# Side-chain edits in an antibody Fv against a Pseudomonas carrier domain-containing protein

The site on this Pseudomonas carrier domain-containing protein posed a problem of mixed chemistry. Hydrophobic side chains on its helices lay among arginines, aspartates and glutamines, so a binder had to cover nonpolar surface without leaving buried polar groups unpaired. All structures and effects on binding described here were computed, not measured.

Target sequence: MDREGIKQRVLDALGIILVDKSPIHDEATFAELVLDKEDVDDLFARLESLFGCRFPGFIRERASLRPEHVSLPMLVDLILLMQQETDSPSRSDEKGSPTGKRRS

Starting Fv: VH: EVTLKESGPALVKPTQTLTLTCTFSGFDMSTQPVGAGWIRQPPGKALEWLANIIFDITKDYNPSLKNRLTISKDTSKNQVVLTMTNMDPVDTATYYCARYKGGGFDVWGQGTMVTVSS VL: DIQMTQSPSSLSASVGDRVTITCLASEDINYDLAWYQQKPGKAPKLLIYAADNLQSGVPSRFSGSGSGTDYTLTISSLQPEDFATYYCQQYEYVPGTFGGGTKVEIK

Predicted structure:
């Protein structure tokens, strides 16, 4: 999936999570979006399900502790990074957990 | 195929600054985001994480070495660079660069041995 | 810093044995754990990420399990090429801490 497709999916997920959608724009920081911890966790869970990936805990911690330093373009670039192929990897067999929750 | 290769001096004197370069092949940093890290291993000892760079999101450093380490990328040369100040004989180790892809380090360079000795 | 206590530090086993290596984290690391294999004079090789995901190209006799603070690497039937040192690494917190390693030797 290309950068524009990933961006649209991120914007759509935010549209589901946020009651007030007015701060949503292409360059928004997490601080501008006024995401609380539960919203951040919900956003990452939705994106993990959509893209079949798992965000490391230190990235989620950064989004919560320094929200002014995390923007939607950075999140899109992180998803692009996690989607990069190594030498002919198999990507068809996921572990069967769609949420990628931090706790069992 | 993405491959990584470390380059830098094999011998460094105490107090000098070490600069190590990790060159990516089969990957273009100008068109794709990059995640990379540096890990060292003293002879016969365990692996020790030093630093990560995840393009423009974060640079993170091992806190025990934080004031000595700087990680950066040079997109025009397809390189990630580590600088470590005030080298000491205890820093003698093999230094690896590795690609980070959100679930550990999936591609490693061969490593470069750095000896710190007067 | 999160301490990763890896055990045993070494073990001797025969070809065909089932081998189990454990890592205990000092805090809940929420599945953010990788396993690496390292042979003498070589760089580490990623085996398992996110506690139980097999890296592409890694034989299916390798598997990972665990949650919270307790994680396990299992080799179901040890092969001659599996004699190596194994490391776990947590990446939930900075610094991304490695375990002390487990050397698997031929009996």

Numbering is sequential along each chain. Binder residues are marked heavy or light, and all others belong to the target. Each variant was made from the running best and compared with it.

## Heavy F55R/light D52K

The predicted effect of heavy F55R/light D52K was negative. In CDR-H2, heavy Phe55 had rested against target Asp77, Leu78 and Leu81, whereas light Asp52 in CDR-L2 had no stable partner. Arginine may have suited the leucines poorly, but the variant could not be placed reliably and neither edit was tested alone.

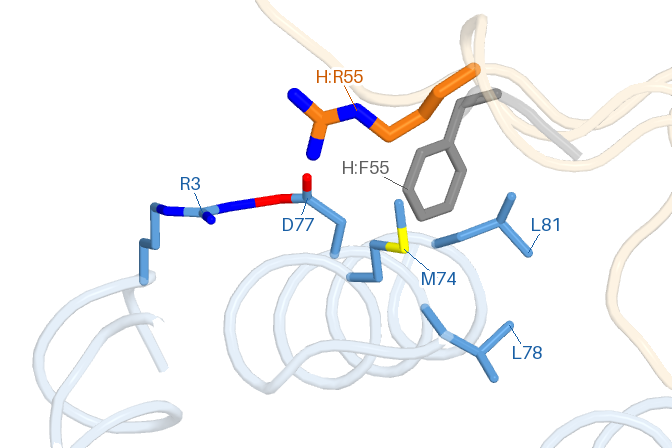
Heavy F55R is overlaid on the earlier pose, with the old side chain gray, the new one orange and target residues, including Asp77, Leu78 and Leu81, blue. Throughout, dashed lines are the polar contacts of just the one model drawn; the description keeps to bonds found in a majority of the models.

## Light Y91N

Light Y91N had a positive predicted effect and became the running best. The CDR-L3 tyrosine had lain against target Pro56, while asparagine only grazed Gly57. The pose shifted, bringing heavy Ile57 and heavy Thr58 onto Phe58 and breaking the salt bridge from light Asp32 to Arg54. Removing bulk may have let the Fv settle more favorably.

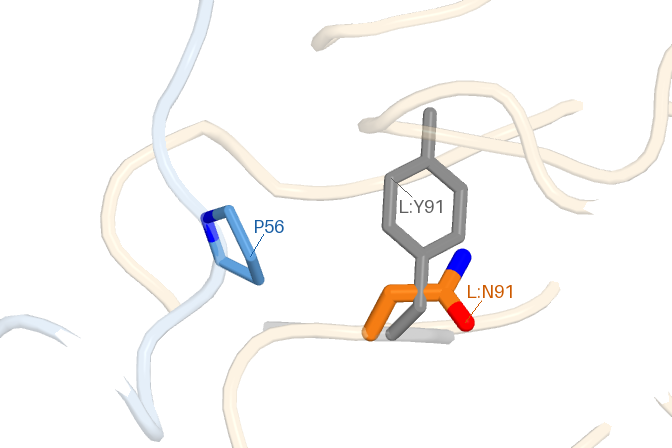
Light Y91N is shown beside target Pro56.

## Heavy I57F

For heavy I57F, the predicted effect was strongly negative. This CDR-H2 isoleucine had contacted target Phe58 and Met74, with a backbone hydrogen bond to Arg62. The larger ring may not have fitted this arrangement, although no dependable pose was available to show it.

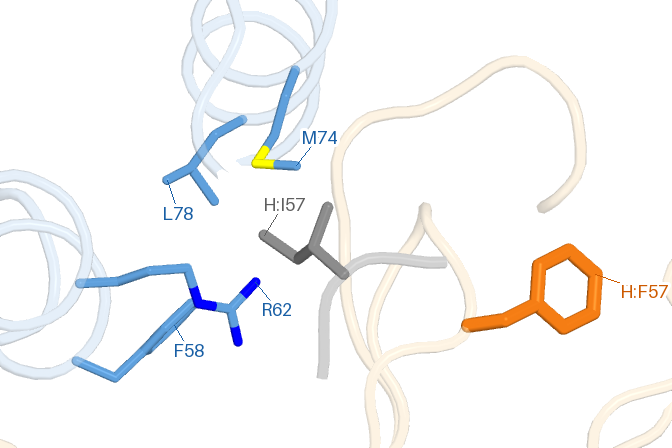
Heavy I57F is overlaid on the earlier pose near target Phe58, Arg62, Met74 and Leu78.

## Light Y31W/N91A

Light Y31W/N91A produced a strongly negative predicted effect. Light Tyr31 in CDR-L1 had leaned on target Arg54, and light Asn91 had skimmed Gly57. The new pose was uncertain, and the cost could not be divided between the bulkier ring and the lost amide.

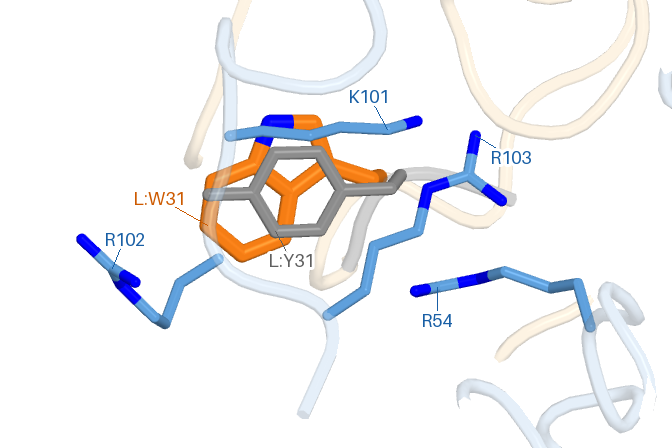
Light Y31W is shown with target Arg54, Lys101, Arg102 and Arg103.

## Heavy F55E/V107A

With heavy F55E/V107A, the predicted effect was negative. Glutamate gave up the phenylalanine's contacts with target Leu78 and Leu81 and put a like charge beside Asp77. In CDR-H3, alanine lost the valine's marginal contact with Thr86, and the pose shifted. Repulsion and lost hydrophobic cover were plausible causes, though the edits were not separated.

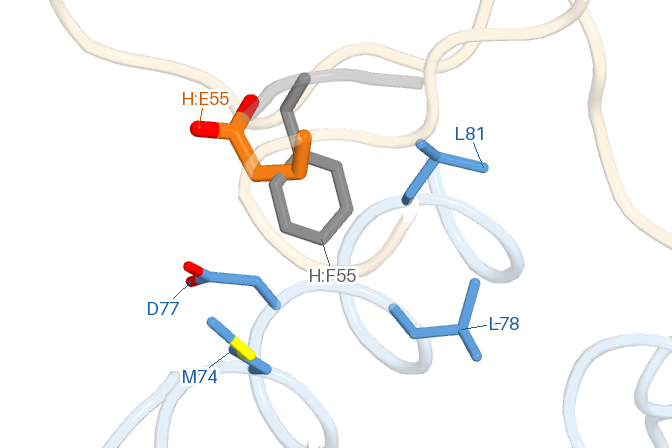
Heavy F55E is shown with target Met74, Asp77, Leu78 and Leu81.

## Light Y93K/G96L

Light Y93K/G96L gave a positive predicted effect, and both edits were carried forward. Neither CDR-L3 position had engaged the target steadily. Light Leu96 now packed against Phe58, which light Lys93 brushed. Heavy Tyr100 also reached Phe58 and heavy Asp60 paired with Arg62, although heavy Phe55 left Leu78 and Leu81. Better enclosure of the Phe58 ring was a likely benefit, attributable only to the pair.

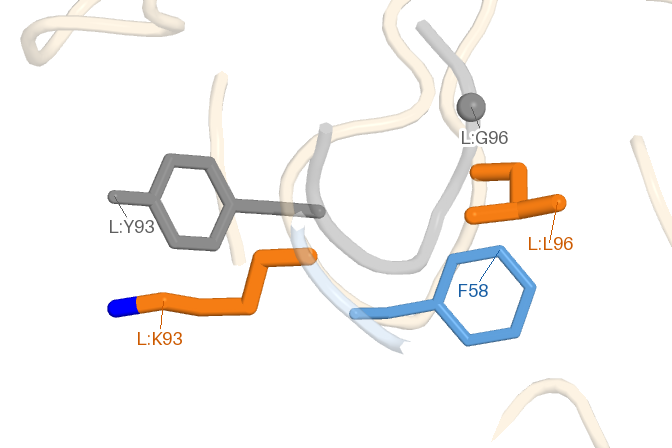
Light Y93K/G96L is shown with target Phe58.

## Light E92T

The predicted effect of light E92T was negative. Threonine preserved this CDR-L3 position's main-chain hydrogen bond with target Phe58 but could not replace the salt bridge to Arg60. That loss may have contributed, as may others, including the contact of heavy Pro33 with Asp77.

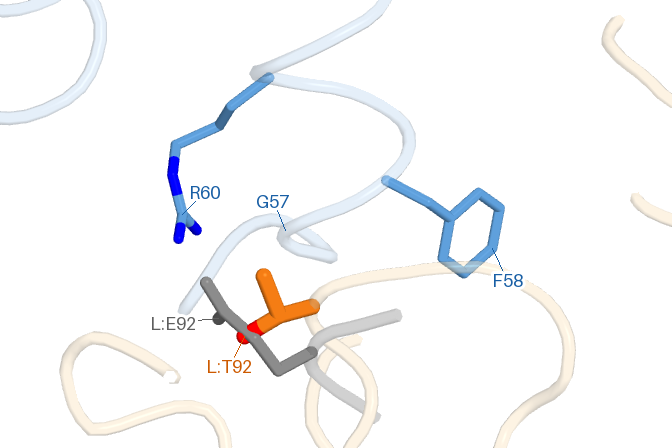
Light E92T is shown with target Gly57, Phe58 and Arg60.

## Heavy F55Y/light Y49K

Combining heavy F55Y/light Y49K had a strongly negative predicted effect. The new tyrosine stayed against target Asp77 and added a hydrogen bond to it. In the framework, light Lys49 just reached Glu85 from a previously unengaged position. The pose moved, however, and heavy Pro33 lost Leu80 and its hydrogen bond to Gln84. These losses may have outweighed the new bond, and either edit could have caused them.

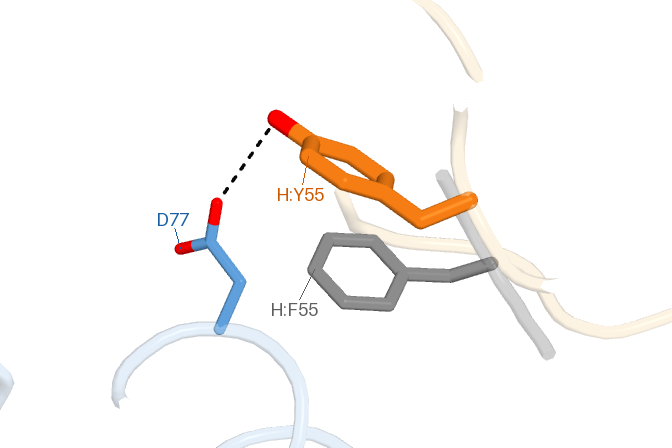
Heavy F55Y is shown beside target Asp77.

## Light D32N

Light D32N was neutral in predicted effect and was not retained. The CDR-L1 amide kept the hydrogen bond to the target Gly57 backbone but lost Pro56 and the salt bridge to Arg60. Light Glu92 also lost its bridge to Arg60, while light Asn91 gained contact with Phe58. Charge pairing with Arg60 thus appeared replaceable, and may not fully explain the cost of light E92T.

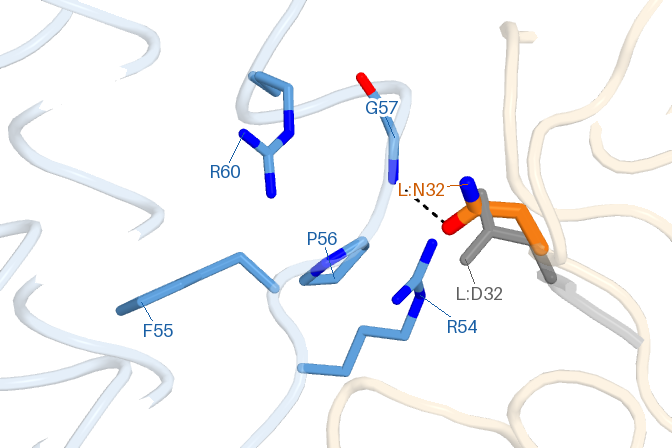
Light D32N is shown with target Arg54, Pro56, Gly57 and Arg60.

## Heavy D60Q

A negative predicted effect followed heavy D60Q. This CDR-H2 position exchanged a salt bridge with target Arg62 for contact with Phe58, and heavy Ile57 lost Met74. Heavy Phe55 regained Leu78 and Leu81 without rescuing the variant, suggesting that a negative charge facing Arg62 was valuable.

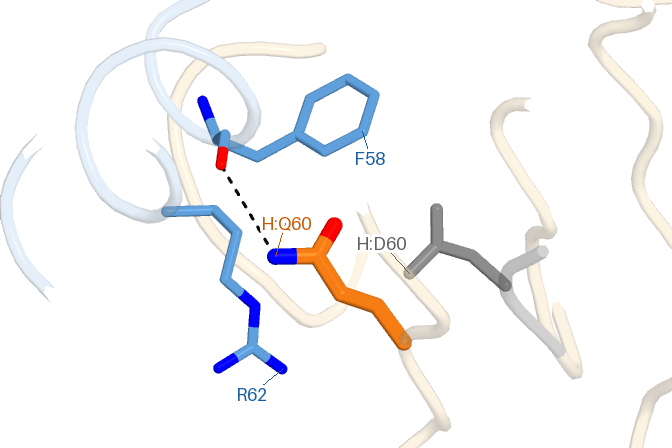
Heavy D60Q is shown with target Phe58 and Arg62.

## Heavy P33A

Heavy P33A had a strongly negative predicted effect. The CDR-H1 proline had nestled against target Asp77, Leu80 and Leu81, with its backbone hydrogen-bonded to Gln84. Alanine made only glancing contacts there. The proline ring probably supplied both nonpolar surface and a restrained loop shape.

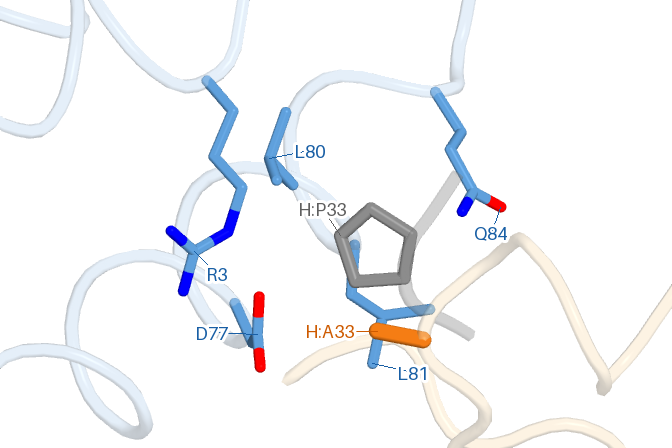
Heavy P33A is shown with target Asp77, Leu80, Leu81 and Gln84.

## Heavy I57F

Made in the design that now carried light Y93K/G96L, heavy I57F had a strongly positive predicted effect and became the running best. Isoleucine had contacted only target Met74. In a shifted pose, phenylalanine lay among Ile59, Arg62, Ala63, Met74 and Leu78, with a backbone hydrogen bond to His69. Heavy Ile54 gained Ile59 and Leu81, while heavy Pro33 lost Leu81 and its bond to Gln84.

The ring appeared to fill a largely nonpolar recess between helices. Only light Y93K/G96L distinguished this variant from the earlier, unfavorable heavy I57F variant, so the edit's predicted value depended on the other chain.

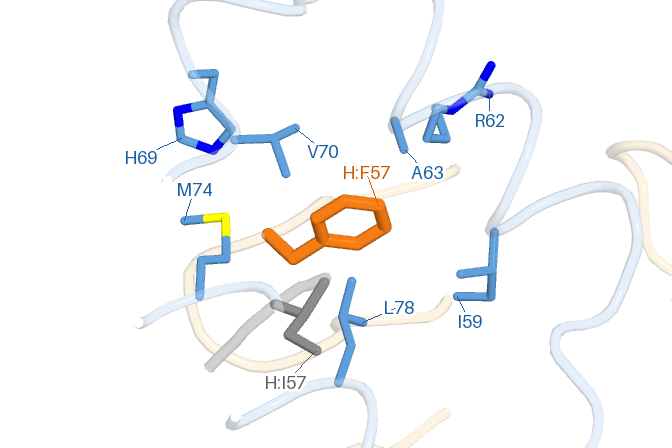
Heavy I57F is shown with target Ile59, Arg62, Ala63, His69, Met74 and Leu78.

## Heavy Q32K

For heavy Q32K, the predicted effect was neutral, and the running best stood. Neither side chain at this CDR-H1 position engaged the target steadily, which probably explained why the added charge was tolerated.

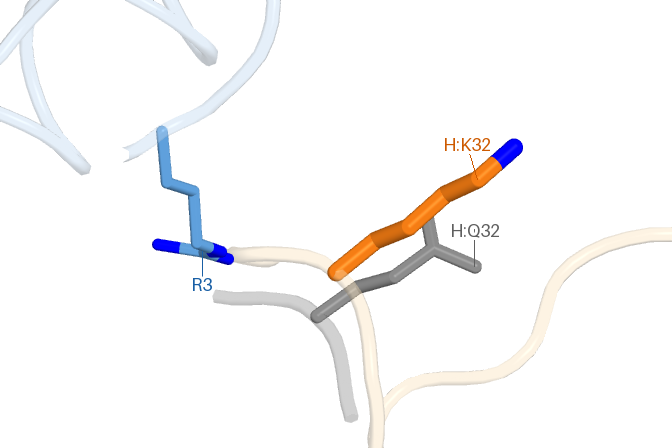
Heavy Q32K is shown with target Arg3.

## Light D32Y

Light D32Y was negative in predicted effect. Aspartate had formed a salt bridge with target Arg54 and a hydrogen bond to the Gly57 backbone. Tyrosine instead lay along target Arg54, Phe55 and Pro56 and bonded to the backbone of that phenylalanine, while heavy Phe57 lost its bond to His69. Since asparagine had been tolerated in an earlier pose, bulk may have mattered as well as charge.

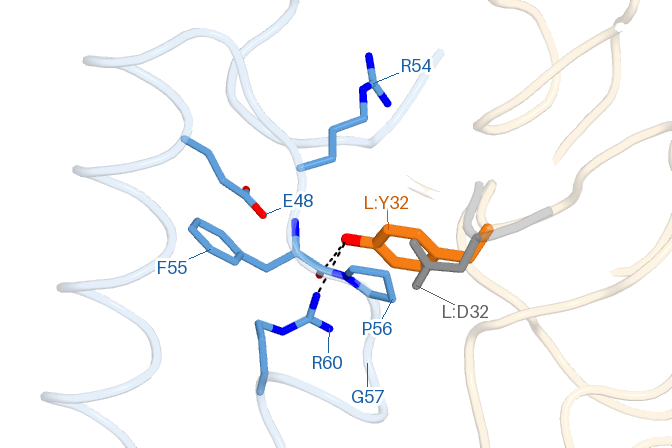
Light D32Y is shown with target Arg54, Phe55, Pro56 and Gly57.

## Heavy K101T/light Y49G

Heavy K101T/light Y49G had a neutral predicted effect and was not kept. In CDR-H3, the lysine's hydrogen bonds to the target Leu80 and Gln83 backbones gave way to threonine resting on Gln84. Glycine removed the contacts of light Tyr49 with Gln84 and Arg91. Heavy Phe27 and heavy Pro33 returned to Gln84, possibly compensating.

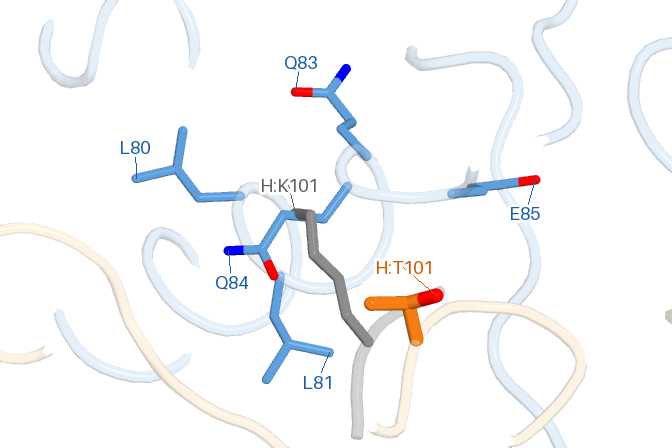
Heavy K101T is shown with target Leu80, Leu81, Gln83 and Gln84.

## Heavy F57H

The predicted effect of heavy F57H was strongly negative. In an altered pose, histidine kept target Met74, touched Pro73 and hydrogen-bonded to Asp77, but left Ile59, Arg62, Ala63 and Leu78. The smaller, polar ring seemed a poor substitute in the recess that phenylalanine had occupied.

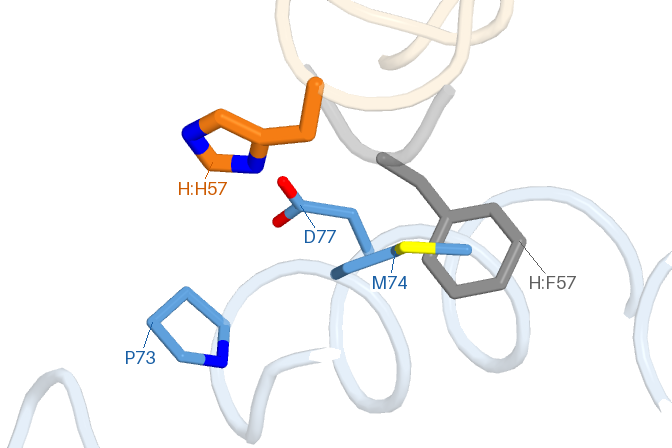
Heavy F57H is shown near target Pro73, Met74 and Asp77, with the old binder overlaid on the new pose.

## Heavy Y100V

With heavy Y100V, the predicted effect was neutral, and tyrosine was retained. The CDR-H3 ring had contacted target Phe58 and Met82, whereas valine scarcely reached Leu81. Heavy Lys101 moved its hydrogen bonding to the Leu81 backbone. The contacts did not clearly explain why losing the ring cost so little.

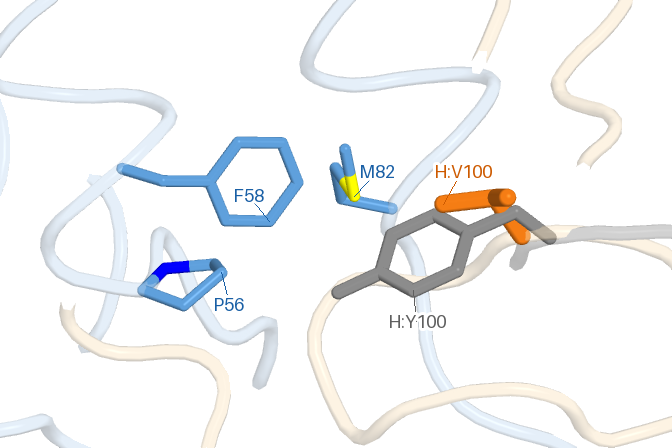
Heavy Y100V is shown with target Pro56, Phe58 and Met82.

## Heavy I57F with light Y91N/Y93K/G96L

The best design overall carried heavy I57F and light Y91N/Y93K/G96L. Relative to the start, their combined predicted effect was strongly positive, and the interface was modelled with confidence.

Final Fv: VH: EVTLKESGPALVKPTQTLTLTCTFSGFDMSTQPVGAGWIRQPPGKALEWLANIIFDFTKDYNPSLKNRLTISKDTSKNQVVLTMTNMDPVDTATYYCARYKGGGFDVWGQGTMVTVSS VL: DIQMTQSPSSLSASVGDRVTITCLASEDINYDLAWYQQKPGKAPKLLIYAADNLQSGVPSRFSGSGSGTDYTLTISSLQPEDFATYYCQQNEKVPLTFGGGTKVEIK

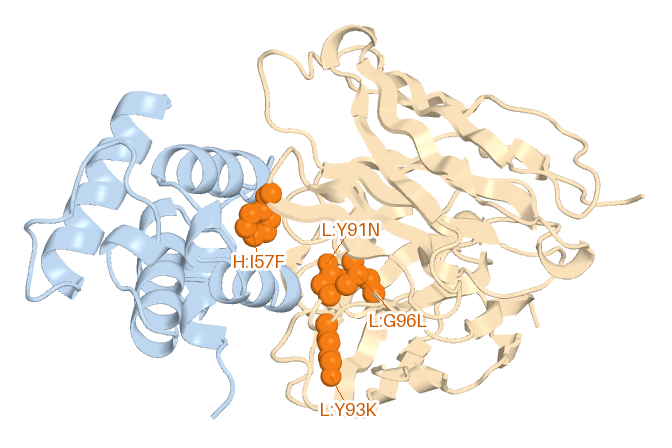
The final complex is shown with the target pale blue, the binder pale orange and side chains that differ from the start as orange spheres.

The predictions favored hydrophobic cover of the target's helices. Heavy Pro33 lay on Asp77 and Leu80, heavy Phe55 spanned Met74, Leu78 and Leu81, and heavy Phe57 reached Ile59 and Ala63, although it helped only once light Y93K/G96L was present. Around target Phe58, the preferred arrangement had a compact asparagine at light 91 and a leucine at light 96. Acidic side chains were favored at heavy 60, facing Arg62, and at light 92, facing Arg60, with a small polar residue at light 32. Heavy 32, 100 and 101 tolerated the edits tried.

The predictions disfavored trimming heavy Pro33 to alanine, placing histidine at heavy 57, replacing the acids at heavy 60 or light 92, and enlarging light 32 to tyrosine. Charged or hydroxyl-bearing replacements for heavy Phe55 also fared poorly, though each was tested only alongside another edit.